User: The target is an Hpt domain-containing protein from Roseobacteraceae, or one domain of it: MCRQISRSPLQRLLVAIGGGRDDLDELRSEYLSMAPELVQRLIGAHARGDLETLRITAHELKYNARDFGAEDLADLCEALERRARQGADIDRGELDKIAAAEENARVLLARLDLSDV

The starting binder is a nanobody: DVQLVESGGGLVQPGGSLRLSCAASESIANILVLAWYRQGPGEQRELVAVIFSSRSTNYADSVKGRFTISRDNAKNMVYLLMSNLRPEDTAVYYCNRGADGPWGQGTQVTVSS

Folding the sequences together gives this model.
Amino acid sequence: MCRQISRSPLQRLLVAIGGGRDDLDELRSEYLSMAPELVQRLIGAHARGDLETLRITAHELKYNARDFGAEDLADLCEALERRARQGADIDRGELDKIAAAEENARVLLARLDLSDV
Amino acid sequence: DVQLVESGGGLVQPGGSLRLSCAASESIANILVLAWYRQGPGEQRELVAVIFSSRSTNYADSVKGRFTISRDNAKNMVYLLMSNLRPEDTAVYYCNRGADGPWGQGTQVTVSS
């Protein structure tokens, strides 16, 4: 089941960028645009059997998701990255879980009141 | 983890210029935040400049108008162009992706006449 966005990573990110909530909002907008594109890249790479692109893309989405507190998505991406690195056979269901977790995180992040961070 | 290696520091006179470079071990195209920090002797590390994947930038008040951060995604490089340097800019400069550690060795900038 989907989890809420963890606020501790967002607080650390806010500190790291100098404390500006307008800047954090800009980063949120960039994440919300980037994350679905990375999911589509995962799907395309899987369809092509391109394990290297799959691994690299999972790695990128994992770190961005963690920065924004989307821990369930980050965990799924970490597992995918690990399996791709090991040369494991990756079924489409694993990607479907990632796509669903990304959509859920996207909805929650878009609604999050940054004044509460 | 992305490895970020700083270079380009040195000794410079007040009013001088330096360009710092930060080489990344993997693609920076999808790294949302890259930043330069600095730490003077006996001081805490402080943010100097930040650049977002959109190319938006922000600067500490003490360096606005004098420093420019930029990123070159094709070369996996982040730069800090420092102009009109002052003795208080003396520090070890670090590049990071906007999260706590790991930190590299940094590059020393010394502004002295």

Where is the site?

Model: It is mostly helical, with hydrophobic target residues (I17, L27, M34, F68) among acidic ones (D23, E26, E30, E60, D67). Numbering runs sequentially along each chain, without an antibody scheme. All structures and binding changes here are computed, and none is confirmed by measurement.

User: The first trial changes the binder with S53G, S56T and A99P. What happens?

Model: Together they are predicted to be neutral, so the start remains the reference. In CDR3, P99 fits more closely against target A16. In CDR2, G53 loses serine's hydrogen bond to target E30, while T56 keeps one to target E26.

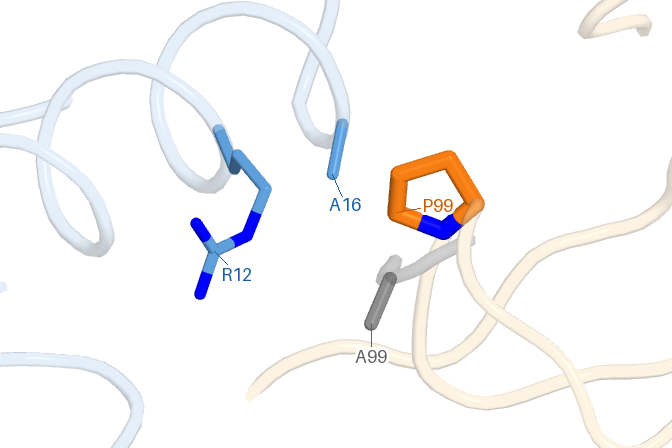
A99P near target R12 and A16, with the old side chain gray, the new one orange and target residues blue. Here and below, any dashes link polar atoms that lie close in one sampled model; the text goes by what most predictions agree on, which may be fewer bonds.

User: What about I31V, S53G and A99P?

Model: Predicted affinity increases, and this becomes the reference. P99 again meets target A16, and binder V50 and F52 gain contact with target I17. Having I31V instead of S56T distinguishes this from the previous trial, but neither residue at CDR1 position 31 steadily touches the target, so the gain has no clear explanation.

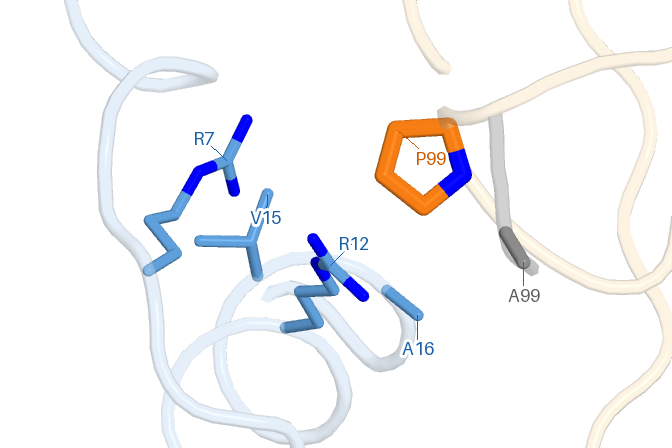
A99P near target R12 and A16, with the old binder laid onto the new pose.

User: Next, F52Y, S54R and N58A in CDR2?

Model: This is expected to be a weaker binder. Y52 adds a hydrogen bond to target D23, but A58 loses asparagine's bonds to target D23 and I17, and R54 loses the side-chain bond to target E30. Those losses may outweigh the gain.

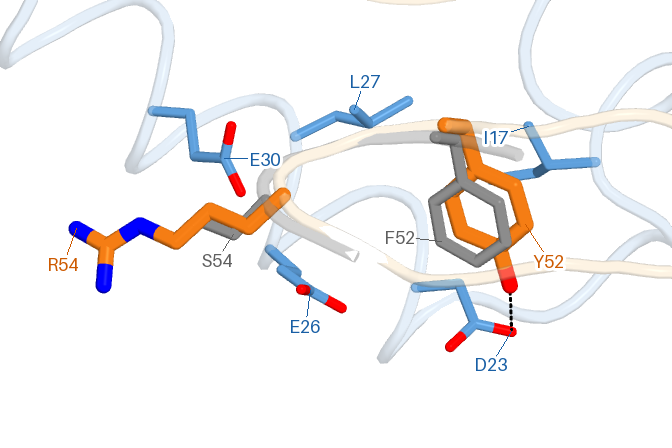
F52Y and S54R beside target D23, E26 and E30.

User: And S54G, R55G and S56T?

Model: These are predicted to be beneficial and enter the reference. G54 holds target E30 through its backbone alone, and T56 adds packing to its hydrogen bond with target E26. Position 55 makes no steady contact either way. The glycines may help the loop settle, though no change is isolated.

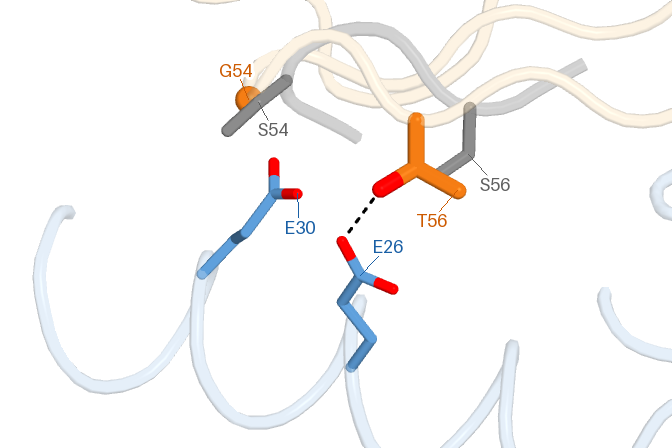
S54G and S56T beside target E26 and E30.

User: How do V50T, F52I and G54L fare?

Model: Predicted affinity decreases sharply. T50 adds a hydrogen bond to target I17's backbone, but I52 no longer reaches target E26. L54 keeps its backbone bond to target E30, while binder G53 loses its own. Perhaps the altered loop fits this helix less closely.

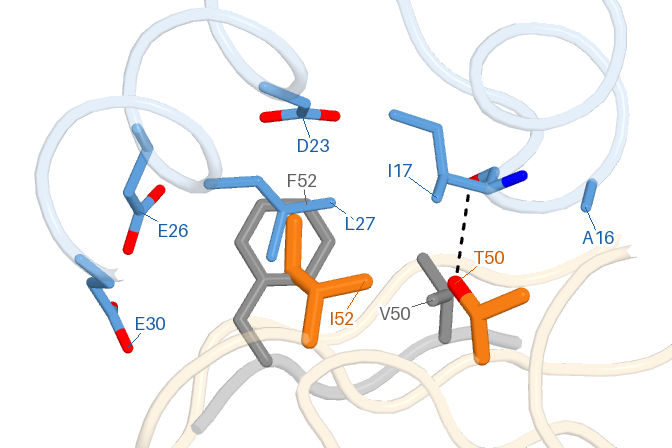
F52I and V50T near target I17, D23 and L27.

User: What of N30H, F52I and G54S?

Model: The set is predicted to be deleterious. In CDR1, H30 keeps asparagine's contacts and adds target L38, while S54 bonds to target E26 and E30. However, I52 loses target I17 and D23, suggesting that phenylalanine's broad ring covers this patch better.

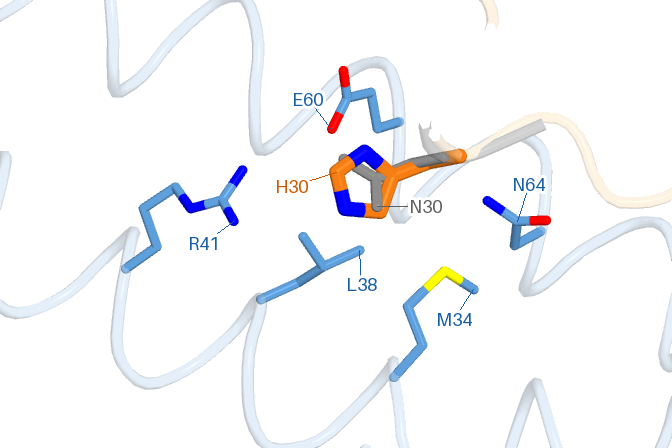
N30H among target M34, L38, E60 and N64.

User: Then G54H, R97V and P99D?

Model: A weaker binder is expected. The pose shifts, with H54 packing against target E30 and V97 against target Y63. D99 forms a salt bridge with target R12, but gives up proline's contacts with target L13 and A16 and may be repelled by nearby target D67.

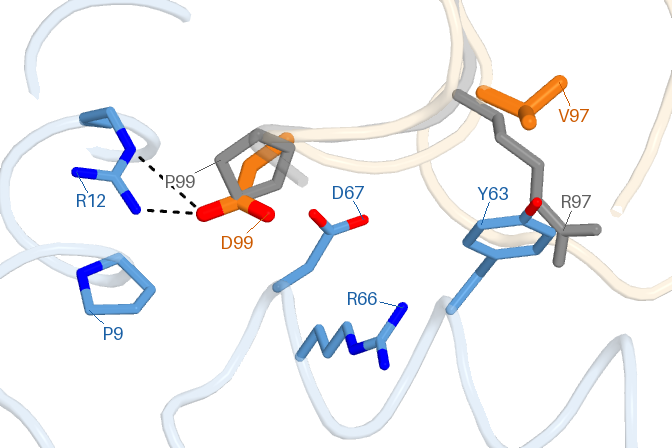
P99D and R97V near target R12, Y63 and D67, with the old binder laid onto the new pose.

User: What do V50L, F52Y and G53P do?

Model: They are predicted to be strongly deleterious. No reliable complex emerges, so the new contacts are unknown. Proline lacks a backbone NH and could disrupt the bond from G53 to target E30.

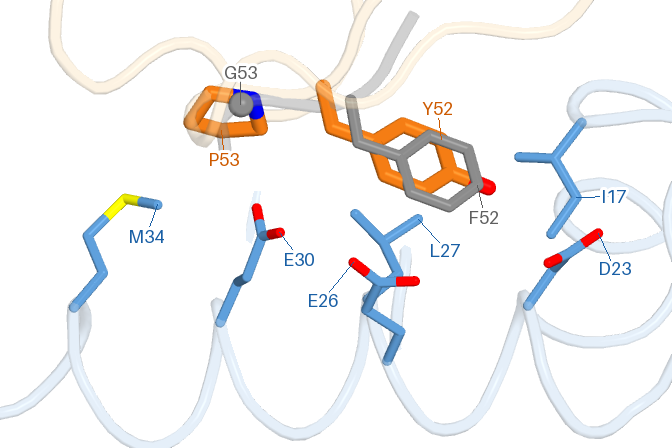
F52Y and G53P near target L27 and E30.

User: And L32V, V33I and D100N?

Model: Predicted affinity decreases greatly. In CDR1, the shorter V32 loses target E30, Y31 and N64, although I33 adds target L13. In CDR3, N100 trades a salt bridge with target R12 for hydrogen bonds. Both lost reach and lost charge could matter.

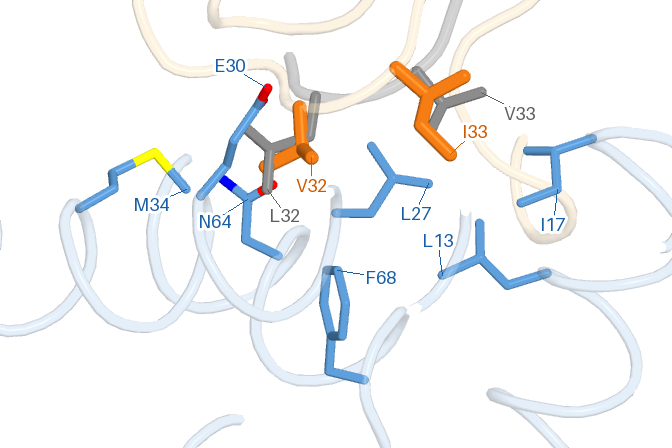
L32V and V33I near target L27, M34 and F68.

User: How about L32F, V33A and T56V?

Model: This is expected to be a much weaker binder, and its placement is uncertain. The changes may disturb hydrophobic packing around target L27 and F68, and valine lacks threonine's hydroxyl for bonding to target E26.

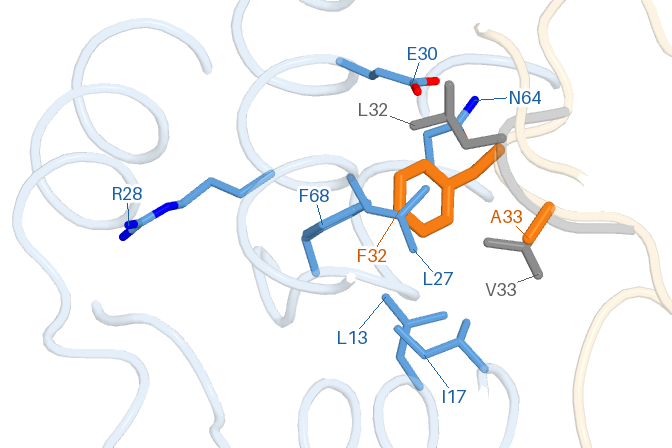
L32F and V33A near target L27 and F68, with the variant laid onto the earlier design's pose.

User: What does N58F do alone?

Model: It is predicted to be strongly deleterious, with no dependable pose. N58 hydrogen-bonds to target D23, which a phenyl ring cannot do, and the added bulk may also fit poorly.

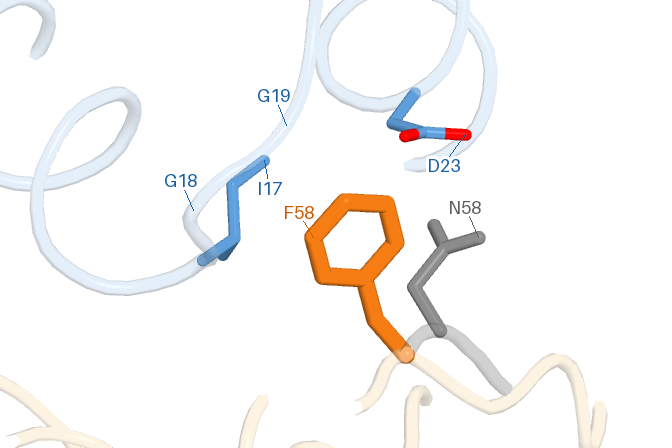
N58F near target I17 and D23.

User: Next, N30I, V50L and P99M?

Model: Predicted affinity decreases steeply. I30 loses the hydrogen bonds to target E60 and N64, lying toward target I56 instead. L50 moves from target I17 to L27, and M99 reaches target D67. The new packing apparently cannot replace the old anchors.

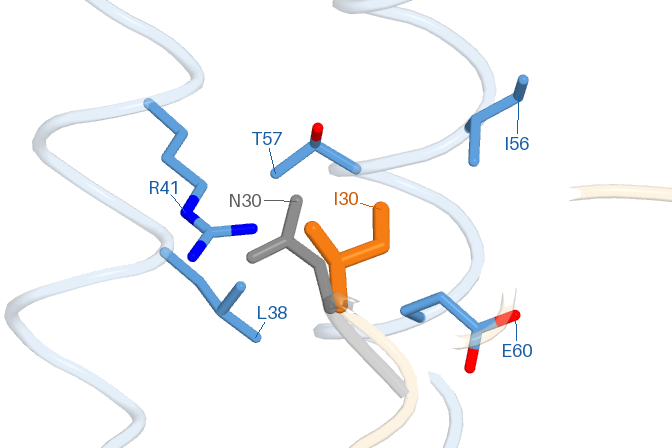
N30I near target I56 and E60, with the old binder laid onto the new pose.

User: And S27T, L32F and N58F?

Model: A far weaker binder is expected. The nanobody docks differently, with F32 against target R12, away from leucine's pocket. F58 touches target D23 without the hydrogen bond, and T27 loses serine's marginal contact with target E60.

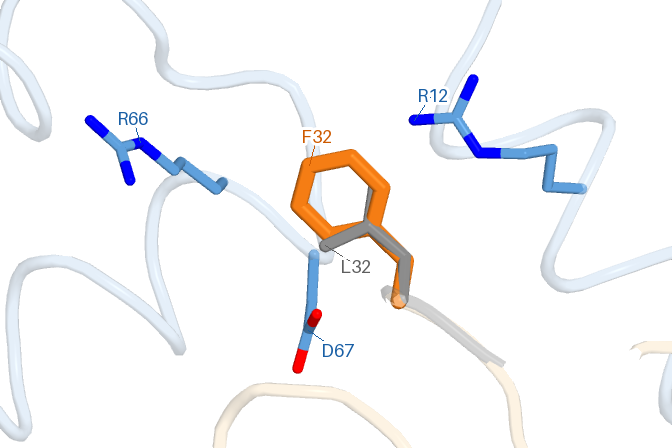
L32F near target R12 and D67, with the old binder laid onto the new pose.

User: What about E26Q, G54D and R97N?

Model: The combination is predicted to be severely deleterious and yields no trustworthy pose. D54 would bring negative charge near target E30, N97 removes positive charge near target D67, and Q26 may alter the bond to target H59. Their effects cannot be separated.

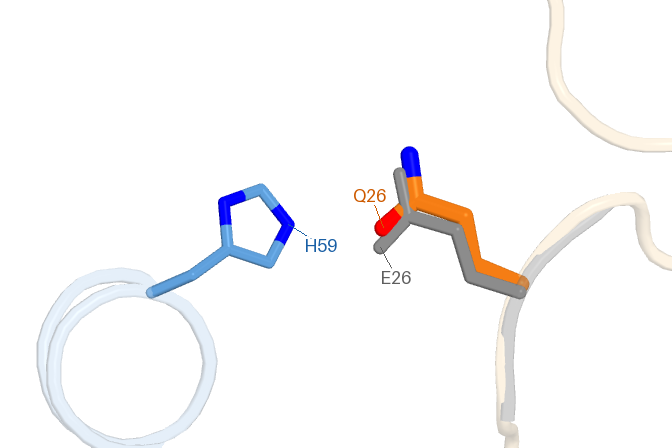
E26Q near target H59, with the variant laid onto the earlier design's pose.

User: And L32I by itself?

Model: Predicted affinity decreases sharply. I32 still touches target Y31, M34 and F68, but loses target E30 and N64. Isoleucine matches leucine in size but branches nearer the backbone, so shape appears to matter here.

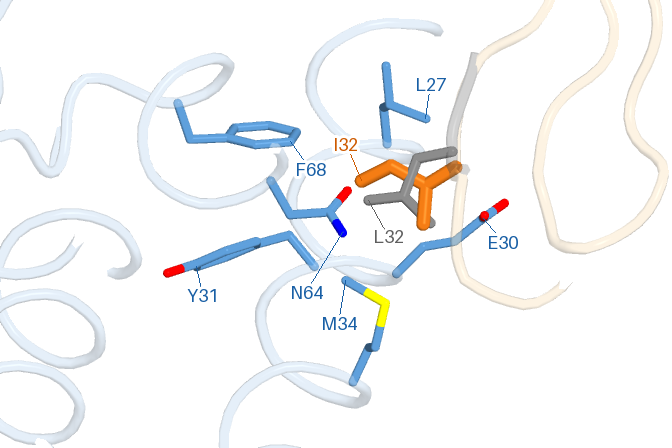
L32I among target Y31, M34, N64 and F68.

User: How does L32I fare with V33I and P99E?

Model: This is expected to be a much weaker binder, with no convincing placement. L32I alone could account for that, leaving the other changes hard to judge.

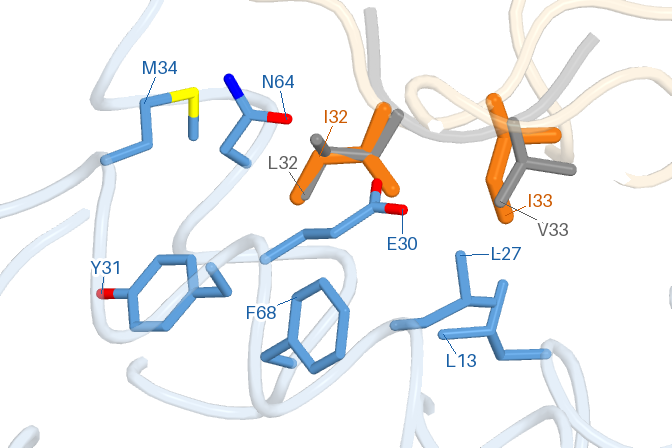
L32I and V33I near target L27, M34 and F68.

User: What does G98L do?

Model: It is predicted to be beneficial and becomes the reference. G98 has no steady contact, and L98 only grazes target L13 and D67. Neighbouring binder R97 gains a salt bridge with target D67, so leucine may help by positioning CDR3.

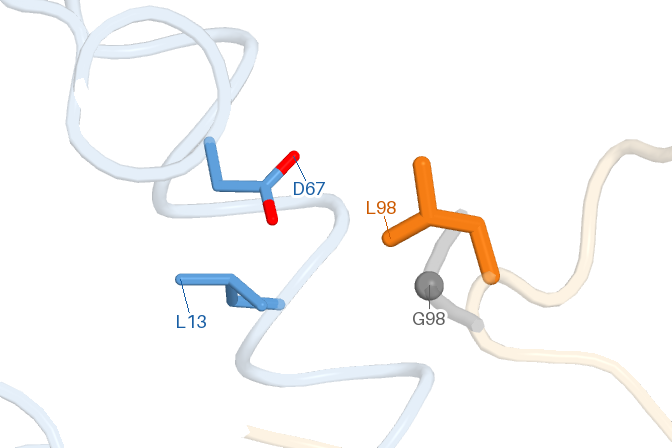
G98L near target L13 and D67.

User: Which design is best overall?

Model: This last one, carrying I31V, S53G, S54G, R55G, S56T, G98L and A99P. Its interface is modelled with confidence, and it is expected to be a much stronger binder than the start.

Its sequence is: DVQLVESGGGLVQPGGSLRLSCAASESIANVLVLAWYRQGPGEQRELVAVIFGGGTTNYADSVKGRFTISRDNAKNMVYLLMSNLRPEDTAVYYCNRLPDGPWGQGTQVTVSS

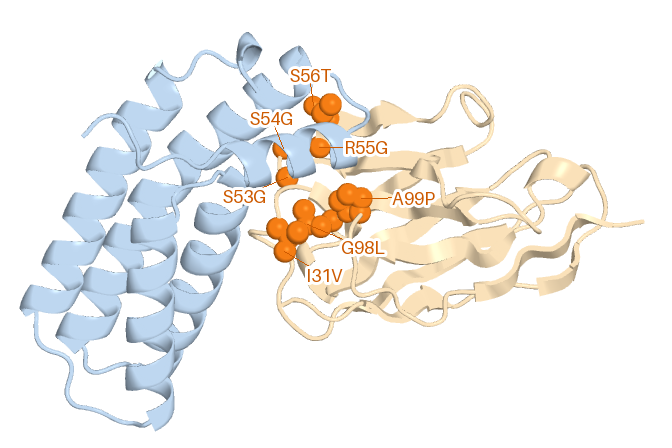
The final complex, with the target pale blue, the binder pale orange and side chains that differ from the start as orange spheres.

User: So what does this target want from a binder?

Model: The predictions favor a closely fitted hydrophobic centre: binder L32 against target Y31, M34 and F68, with binder V33, V50 and F52 covering the target's I17 and L27 patch.

Around it they favor polar partners for the target's acids: binder N30 for E60, the G53 and G54 backbone for E30, T56 for E26 and R97 for D67. Binder E26 meets target H59, binder D100 pairs with target R12, and binder P99 rests on target A16.

Single changes give the firmest lessons: use leucine at binder 98, and avoid isoleucine at 32 and phenylalanine at 58, even though N58's bond is not among the final contacts. More tentatively, the predictions disfavor other replacements for L32 or F52, bulk at 54, and extra acids facing target E30 or D67.